# An antibody Fv on the helices and loops of phosphoribosyl-ATP pyrophosphatase

The surface covered by this antibody combined charged and polar side chains, small hydrophobic patches and exposed backbone, spread over helices and their connecting loops. It belonged to phosphoribosyl-ATP pyrophosphatase from Chloroflexota, an enzyme of histidine biosynthesis. All structures and outcomes here are model predictions, and experiments might show otherwise.

Target sequence, possibly one domain of the enzyme: MLDELFAVIRDRQRELPEGSYTAQLLNEGIGRIAQKVIEEAGETAIAAVQGNQEHLPKEVADLLYHTLVLLAASGVTPQSVYDELRERRA

Starting Fv: VH: EVKLVESGGGLVKLGGSLKLSCAASGFTFSSHAMSWVRQTPEKRLELVAAIDSDGSSTYYPDTVKGLFTISRDNAKNTLYLQMSRLKSEDTALYYCTRDVLKKSPSFVFGYWGQGTSVTVSS VL: DIVLTQSTSSLSASLGDRVTITCRASQDVGLALSWYQQRPDGTVKLLIYYADFLASGVPSRFSGSGSGTDYSLTITNLEQEDIATYFCQQFSPFSPPTFGGGTKLEIK

The predicted pose of the binder on its target:
């Protein structure tokens, strides 16, 4: 799932199609993308603290999406993140 | 057709100043991040400056920070590089480049001009 | 700073050949690697970015590969117009952008 989403994001990065939200973020740059990650992380936390079970998965999905866009813009793959998490489990 | 034409190069004394220009055409200049990249006599390529599409943010490597100033005039479709206190190490062919990203530089140099030569002599 | 090493400074090949030019980074740059062609007249153009994205207008006989620290530019069916010097360049946001030393390709 995340690898498939990342592949779609990379396709947007390659083509930069007009009208694409992902292409817009990439054209604006890493600073704007990082701002969106912070915003979605805050909304995720608010949904959790408020016990909003219906909304929490939606906010987490938005956070994951923007994090993957940040990785693509930075030239970092999700595999590097998985490798880091695996190392820490020891 | 994207076209970038550099000018203003030449021979300059050590410690001198020089302002380079880059005339842009064939695209909406005000929508694109731009950079200056130089090639030394040893054929090494180096980024020297980059600027956001609206001019609000700039980047300089440590080697030229405080010595070079990148600027743009979006009404005239022109990019500039003001160079100060020039050293022999600044002798190079200076290229104007357009970034692949529109607003902020990614430092992927999508289109290049022909270059303008700067020679710093003692 | 991240040092990019192109271990081969000069390469000779025949028309129609397949050639591979390598670039090694001193640390992991992931997908943040591009390739440029500088022709003998000094004209420069982007060939590959994000490791394997083919730039607009570049023939499909050019391809890029690699990740981490080891990268390659491959040219198939070599043509006379491919006489040039080829530079790799990293643009990782965690380090100042830097270029490799170049590989000059000649047709024998």

Numbering is sequential along each chain. Antibody residues are marked VH or VL, and unmarked residues are the target's. At the start, CDR-H3 met Glu18 and the stretch from Leu26 to Glu28. CDR-L2 lay along the helix bearing Arg10, Gln13 and Arg14, while CDR-L1 and CDR-L3 covered Ile30 and the segment from Ser74 to Thr77. Each variant was built on the best design so far and compared with it.

## CDR-H3 and the Leu26–Glu28 stretch

VH L101G removed a side chain that rested against Leu26. The variant ranked worse and could not be placed confidently on the target. Glycine offers no hydrophobic side chain and loosens the backbone, and either effect could have been responsible.

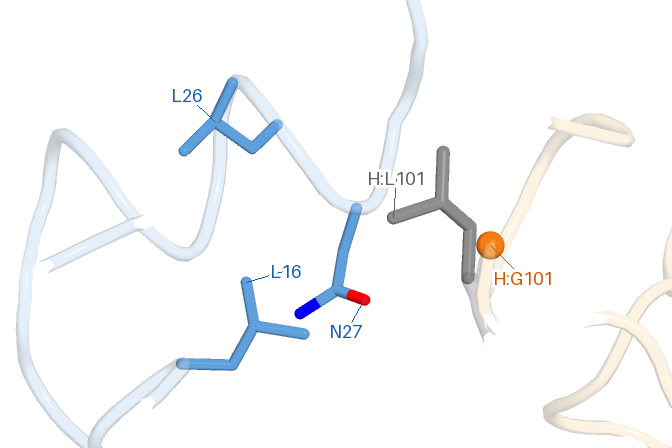
VH L101G laid onto the earlier pose near Leu16, Leu26 and Asn27, with the old side chain gray, the new residue orange and target residues blue. Each close-up shows one of several predicted models, with close polar atoms joined by dashes; the text follows the consensus of the predictions, so the two can differ.

VH L101R exchanged the same leucine for a long, charged residue. Predicted binding was worse, again without a reliable pose. Together with the glycine result, this suggested a need for a nonpolar side chain beside Leu26.

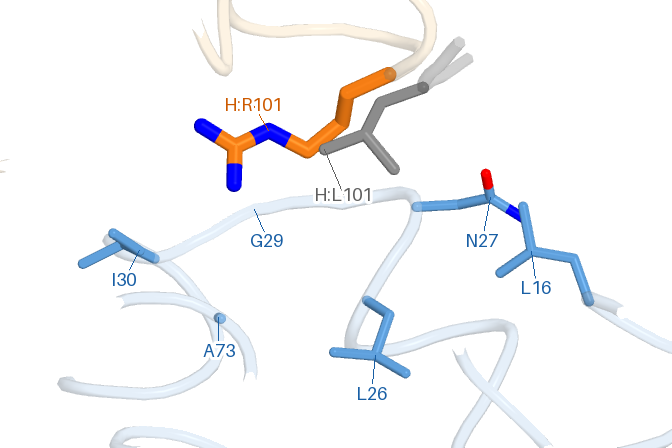
VH L101R with the target's Leu16, Leu26, Asn27 and Ile30.

VH S104A + VL A32L altered a serine hydrogen-bonded to the Glu28 backbone and a CDR-L1 alanine that grazed Ser74 and Gly75. The pair ranked worse, and its placement was uncertain. The lost hydroxyl or crowding by leucine might have contributed, but their effects could not be separated.

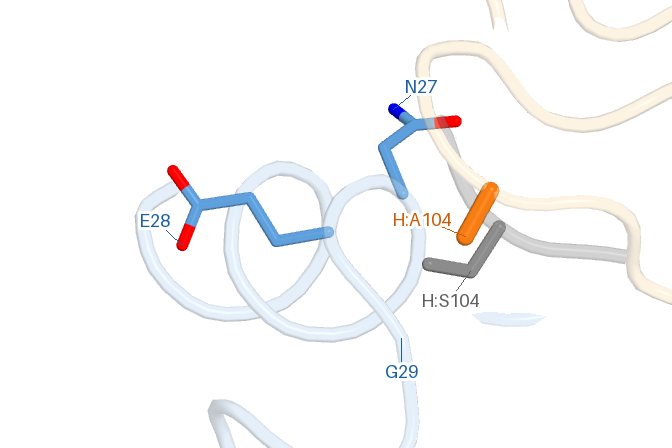
VH S104A beside Asn27, Glu28 and Gly29.

VH K103E reversed the charge of a lysine that lay against Glu28, formed a salt bridge with it and bonded backbone to backbone with Asn27. This variant was predicted to bind worse. No dependable pose emerged, though repulsion between the two glutamates was a plausible cause.

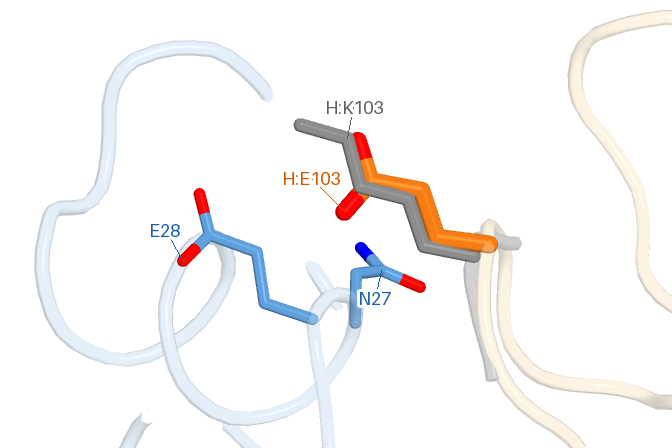
VH K103E laid onto the earlier pose near Asn27 and Glu28.

## The VL loops around Gly75 and Arg10

VL L31I reshaped a leucine that contacted Arg10, Gly75 and Thr77 and shared a backbone hydrogen bond with Gly75. It ranked worse, with no trustworthy pose. Isoleucine is equally large but branches closer to the backbone, which may have disturbed this close fit.

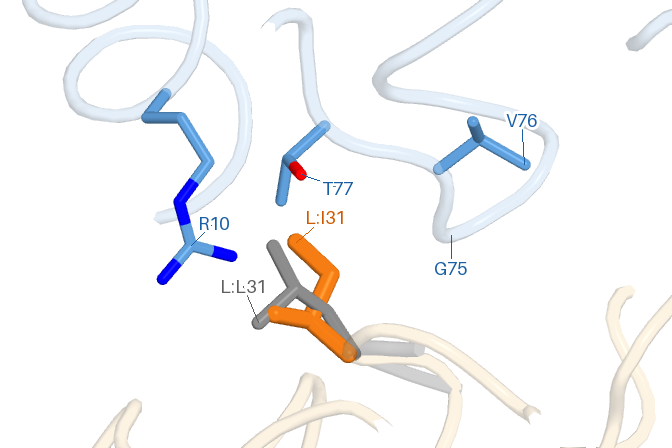
VL L31I among Arg10, Gly75, Val76 and Thr77.

VH L101N + VL Y50T replaced both the leucine on Leu26 and a CDR-L2 tyrosine, which lay on Gln13 and hydrogen-bonded to it and to the Ala73 backbone. The result was a worse ranking and an unresolved binding mode. Asparagine is polar and threonine lacks tyrosine's reach, so either could have been costly.

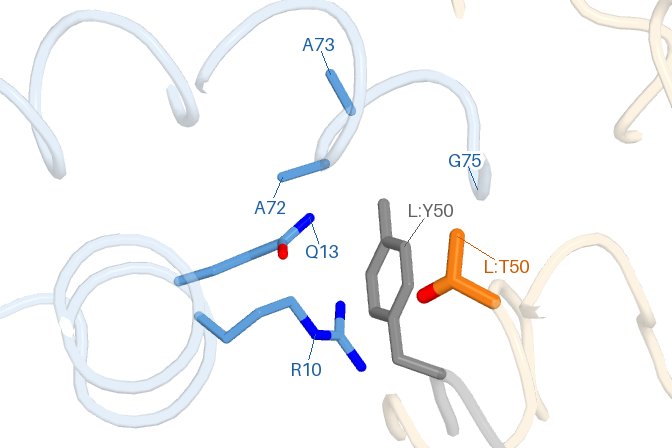
VL Y50T with the target's Arg10, Gln13, Ala73 and Gly75.

VL G30N added a side chain where CDR-L1 only brushed Gly75. The variant ranked far worse and had no confident placement. So slight a contact did not explain the loss; glycine may have allowed a close approach or a particular loop shape.

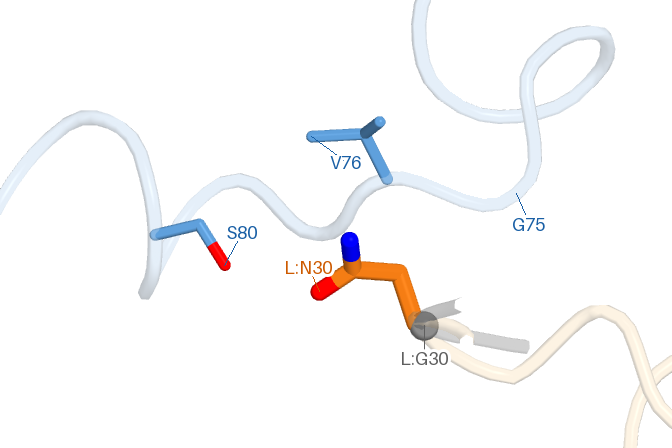
VL G30N near Gly75, Val76 and Ser80.

VH K103H + VL F53Q changed the lysine paired with Glu28 and a phenylalanine spread across Arg10, Gln13 and Arg14. Binding was predicted to be far worse, and the pose was undetermined. Aromatic rings pack well on the hydrocarbon stems of such residues, so losing the ring may have mattered, although neither substitution was tested alone.

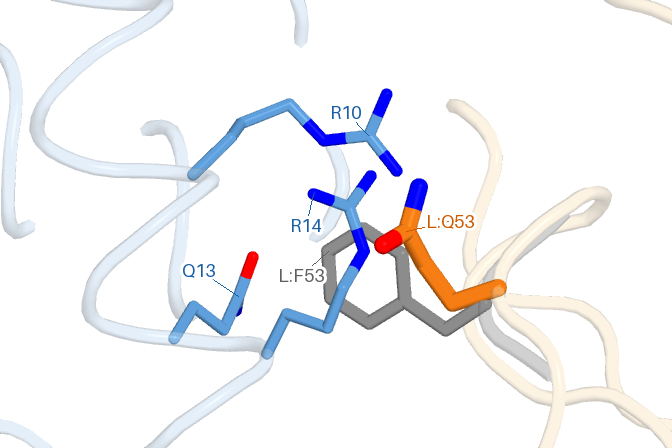
VL F53Q laid onto the earlier pose beside Arg10, Gln13 and Arg14.

## The CDR-H3 backbone beside Asn27

VH S104A + VH P105N removed the hydroxyl bonded to the Glu28 backbone, along with a proline that had no steady target contact. The variant ranked better, and both substitutions were carried forward. VH Ala104 now made a backbone-to-backbone hydrogen bond with Asn27, while VH Asn105 made no lasting contact. Releasing proline's constraint may have let the loop resettle. Credit belonged to the pair, but the serine's bond was evidently dispensable in this setting.

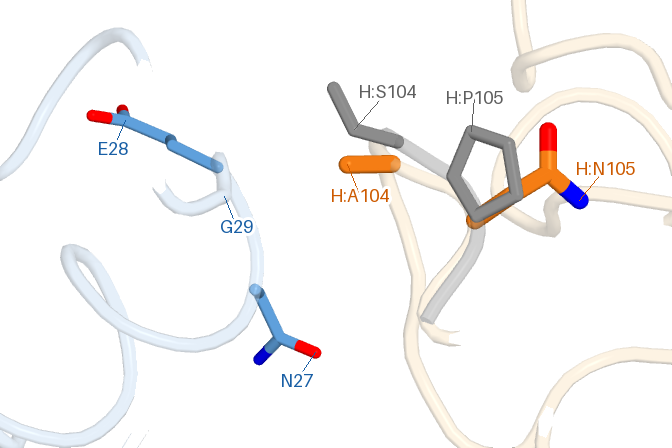
VH S104A + VH P105N near Asn27, Glu28 and Gly29.

VH L101I + VH G110A changed the leucine, by then touching both Leu26 and Asn27, and a glycine without stable target contact. Predicted to bind better, this variant became the best design so far. The isoleucine packed on Asn27 alone, and VH Ala110 still had no steady partner. VH Ala104 lost its bond to Asn27, whereas VL Tyr50 regained the bond to the Ala73 backbone seen at the start. Both new residues restrict backbone motion and may have steadied the loop, though their shares were unknown.

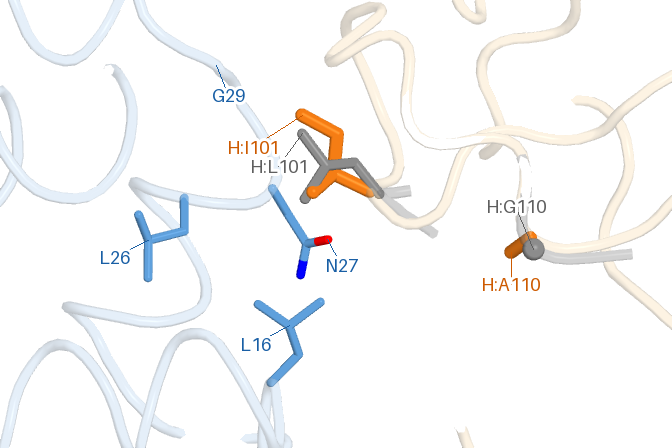
VH L101I + VH G110A, with the target's Leu16, Leu26, Asn27 and Gly29.

VH A104H enlarged an alanine that lightly touched Asn27, Glu28 and Gly29. It ranked far worse. The histidine merely skimmed Asn27 and Glu28, and VH Lys102 gained a backbone-to-backbone bond with Asn27. These contacts did not account for the drop, but a bulky ring may have fitted poorly where serine and alanine had been accommodated.

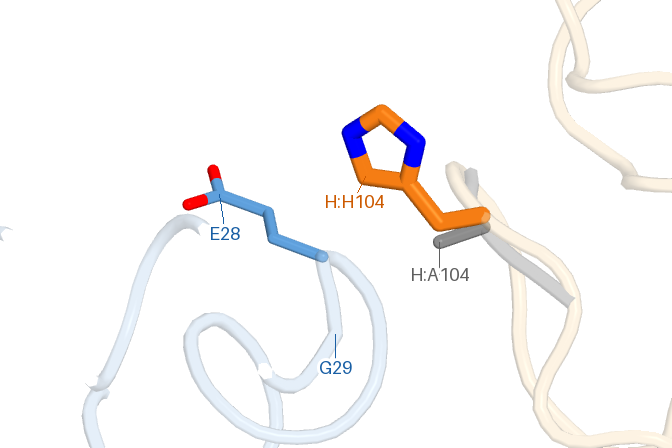
VH A104H next to Glu28 and Gly29.

VH K103Q neutralized the lysine that bonded to the Asn27 backbone and formed a packed salt bridge with Glu28. The ranking was essentially unchanged, and lysine was kept. Glutamine preserved the backbone bond and leaned on Asn27 instead of Glu28, while VH Ala104 recovered its own bond to Asn27. The salt bridge therefore seemed optional, and the earlier penalty for glutamate more likely reflected repulsion.

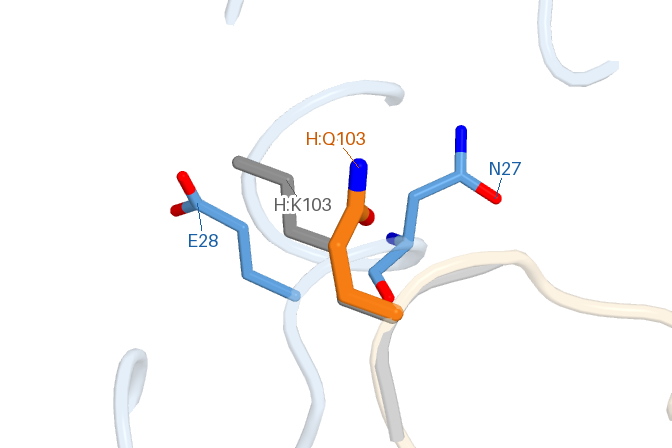
VH K103Q beside Asn27 and Glu28.

## CDR-L2 along the Arg10 helix

VL A51L enlarged a residue with no persistent target contact. This variant ranked better, and the leucine was retained. It made no steady contact either, but VL Leu31 now also packed on Phe6. The benefit was probably indirect, perhaps through support of the neighboring CDR-L1 loop.

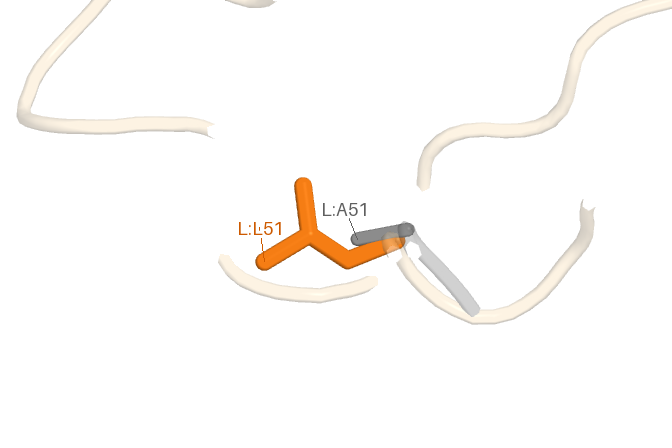
VL A51L, with no target residue close enough to be drawn.

VL F53Y added a hydroxyl to the ring lying across Arg10, Gln13 and Arg14. The prediction was for worse binding. Yet tyrosine kept all that packing and added hydrogen bonds to Arg10, Gln13 and the Arg10 backbone. Polar groups must shed water to form such bonds, and that cost may have outweighed the gain.

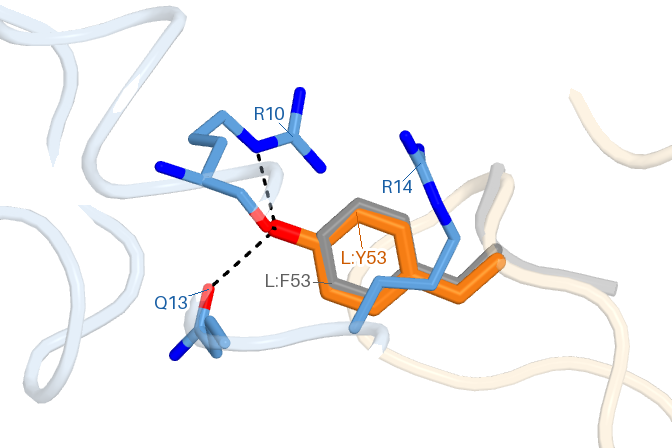
VL F53Y against Arg10, Gln13 and Arg14.

VL Y50L replaced the tyrosine that packed on Gln13, hydrogen-bonded to Gln13 and the Ala73 backbone, and bonded to Arg10 through its own backbone. The variant ranked far worse. Leucine kept the Arg10 bond and the Gln13 packing but lost the other two hydrogen bonds. Tyrosine's value appeared to lie in bridging two target helices, a role that threonine would also have been too short to fill.

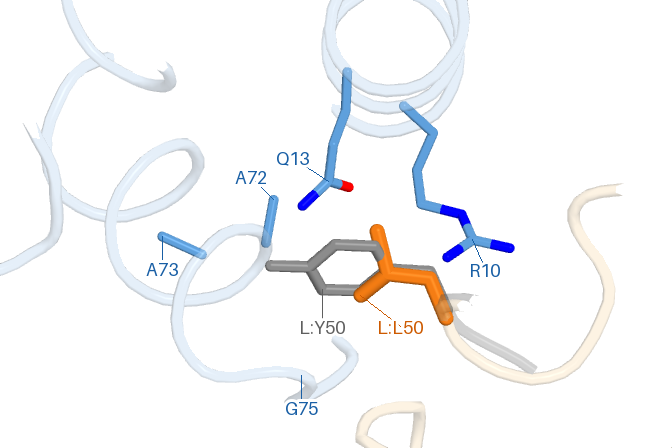
VL Y50L with the target's Arg10, Gln13, Ala72 and Ala73.

VH I101F + VL D52S altered the isoleucine on Asn27 and the aspartate that formed a salt bridge with Arg10. This pair was predicted to bind far worse and yielded no credible pose. An oversized ring, the lost charge pair or both could have been the cause.

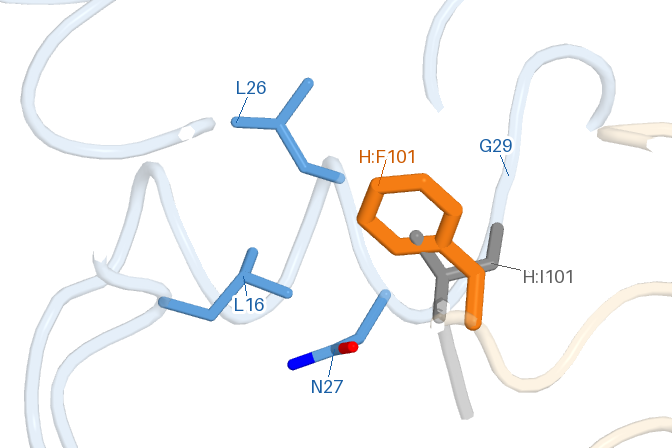
VH I101F laid onto the earlier pose near Leu16, Leu26, Asn27 and Gly29.

## The assembled interface

The best design overall carried VH L101I + VH S104A + VH P105N + VH G110A + VL A51L. It ranked far better than the starting Fv, and its modelled interface was moderately confident.

Final Fv: VH: EVKLVESGGGLVKLGGSLKLSCAASGFTFSSHAMSWVRQTPEKRLELVAAIDSDGSSTYYPDTVKGLFTISRDNAKNTLYLQMSRLKSEDTALYYCTRDVIKKANSFVFAYWGQGTSVTVSS VL: DIVLTQSTSSLSASLGDRVTITCRASQDVGLALSWYQQRPDGTVKLLIYYLDFLASGVPSRFSGSGSGTDYSLTITNLEQEDIATYFCQQFSPFSPPTFGGGTKLEIK

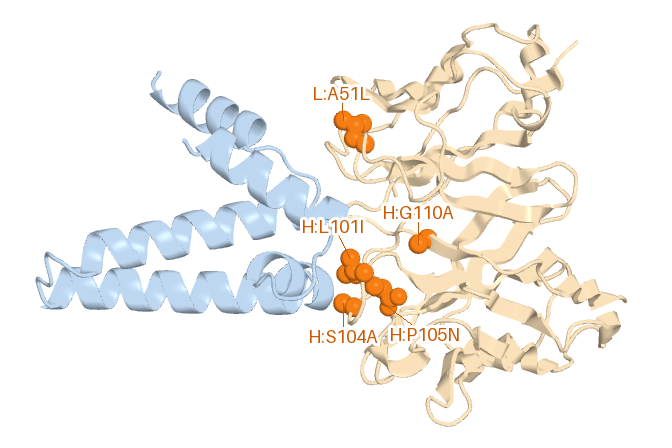
The whole final complex, with the target pale blue, the binder pale orange and side chains that differ from the start as orange spheres.

Along the Arg10 helix, the predictions favored VL Tyr50 bridging Gln13 and Ala73, and the plain aromatic ring of VL Phe53. VL Asp52 supplied a complementary charge for Arg10, although it was never changed alone. Beside Gly75, they favored VL Gly30 followed by VL Leu31, which reached Phe6, Arg10 and Thr77.

In CDR-H3, they favored a medium aliphatic side chain at VH 101, lysine or glutamine at VH 103 with its backbone bonded to Asn27, and a small residue at VH 104. Other contacts persisted untested: VH Lys102 with Glu18 and Asn27, VL Tyr49 with the Arg14 backbone, VL Pro93 with Ile30 and Ser74, and VL Phe94 with Val76.

The predictions argued against glycine or arginine at VH 101, an acid facing Glu28, bulk at VH 104, asparagine at VL 30, isoleucine at VL 31, leucine at VL 50 and an added hydroxyl at VL 53. Every improvement included a substitution at a position without steady target contact, so the favored approach was to preserve the main contacts while adjusting the residues that shape their loops.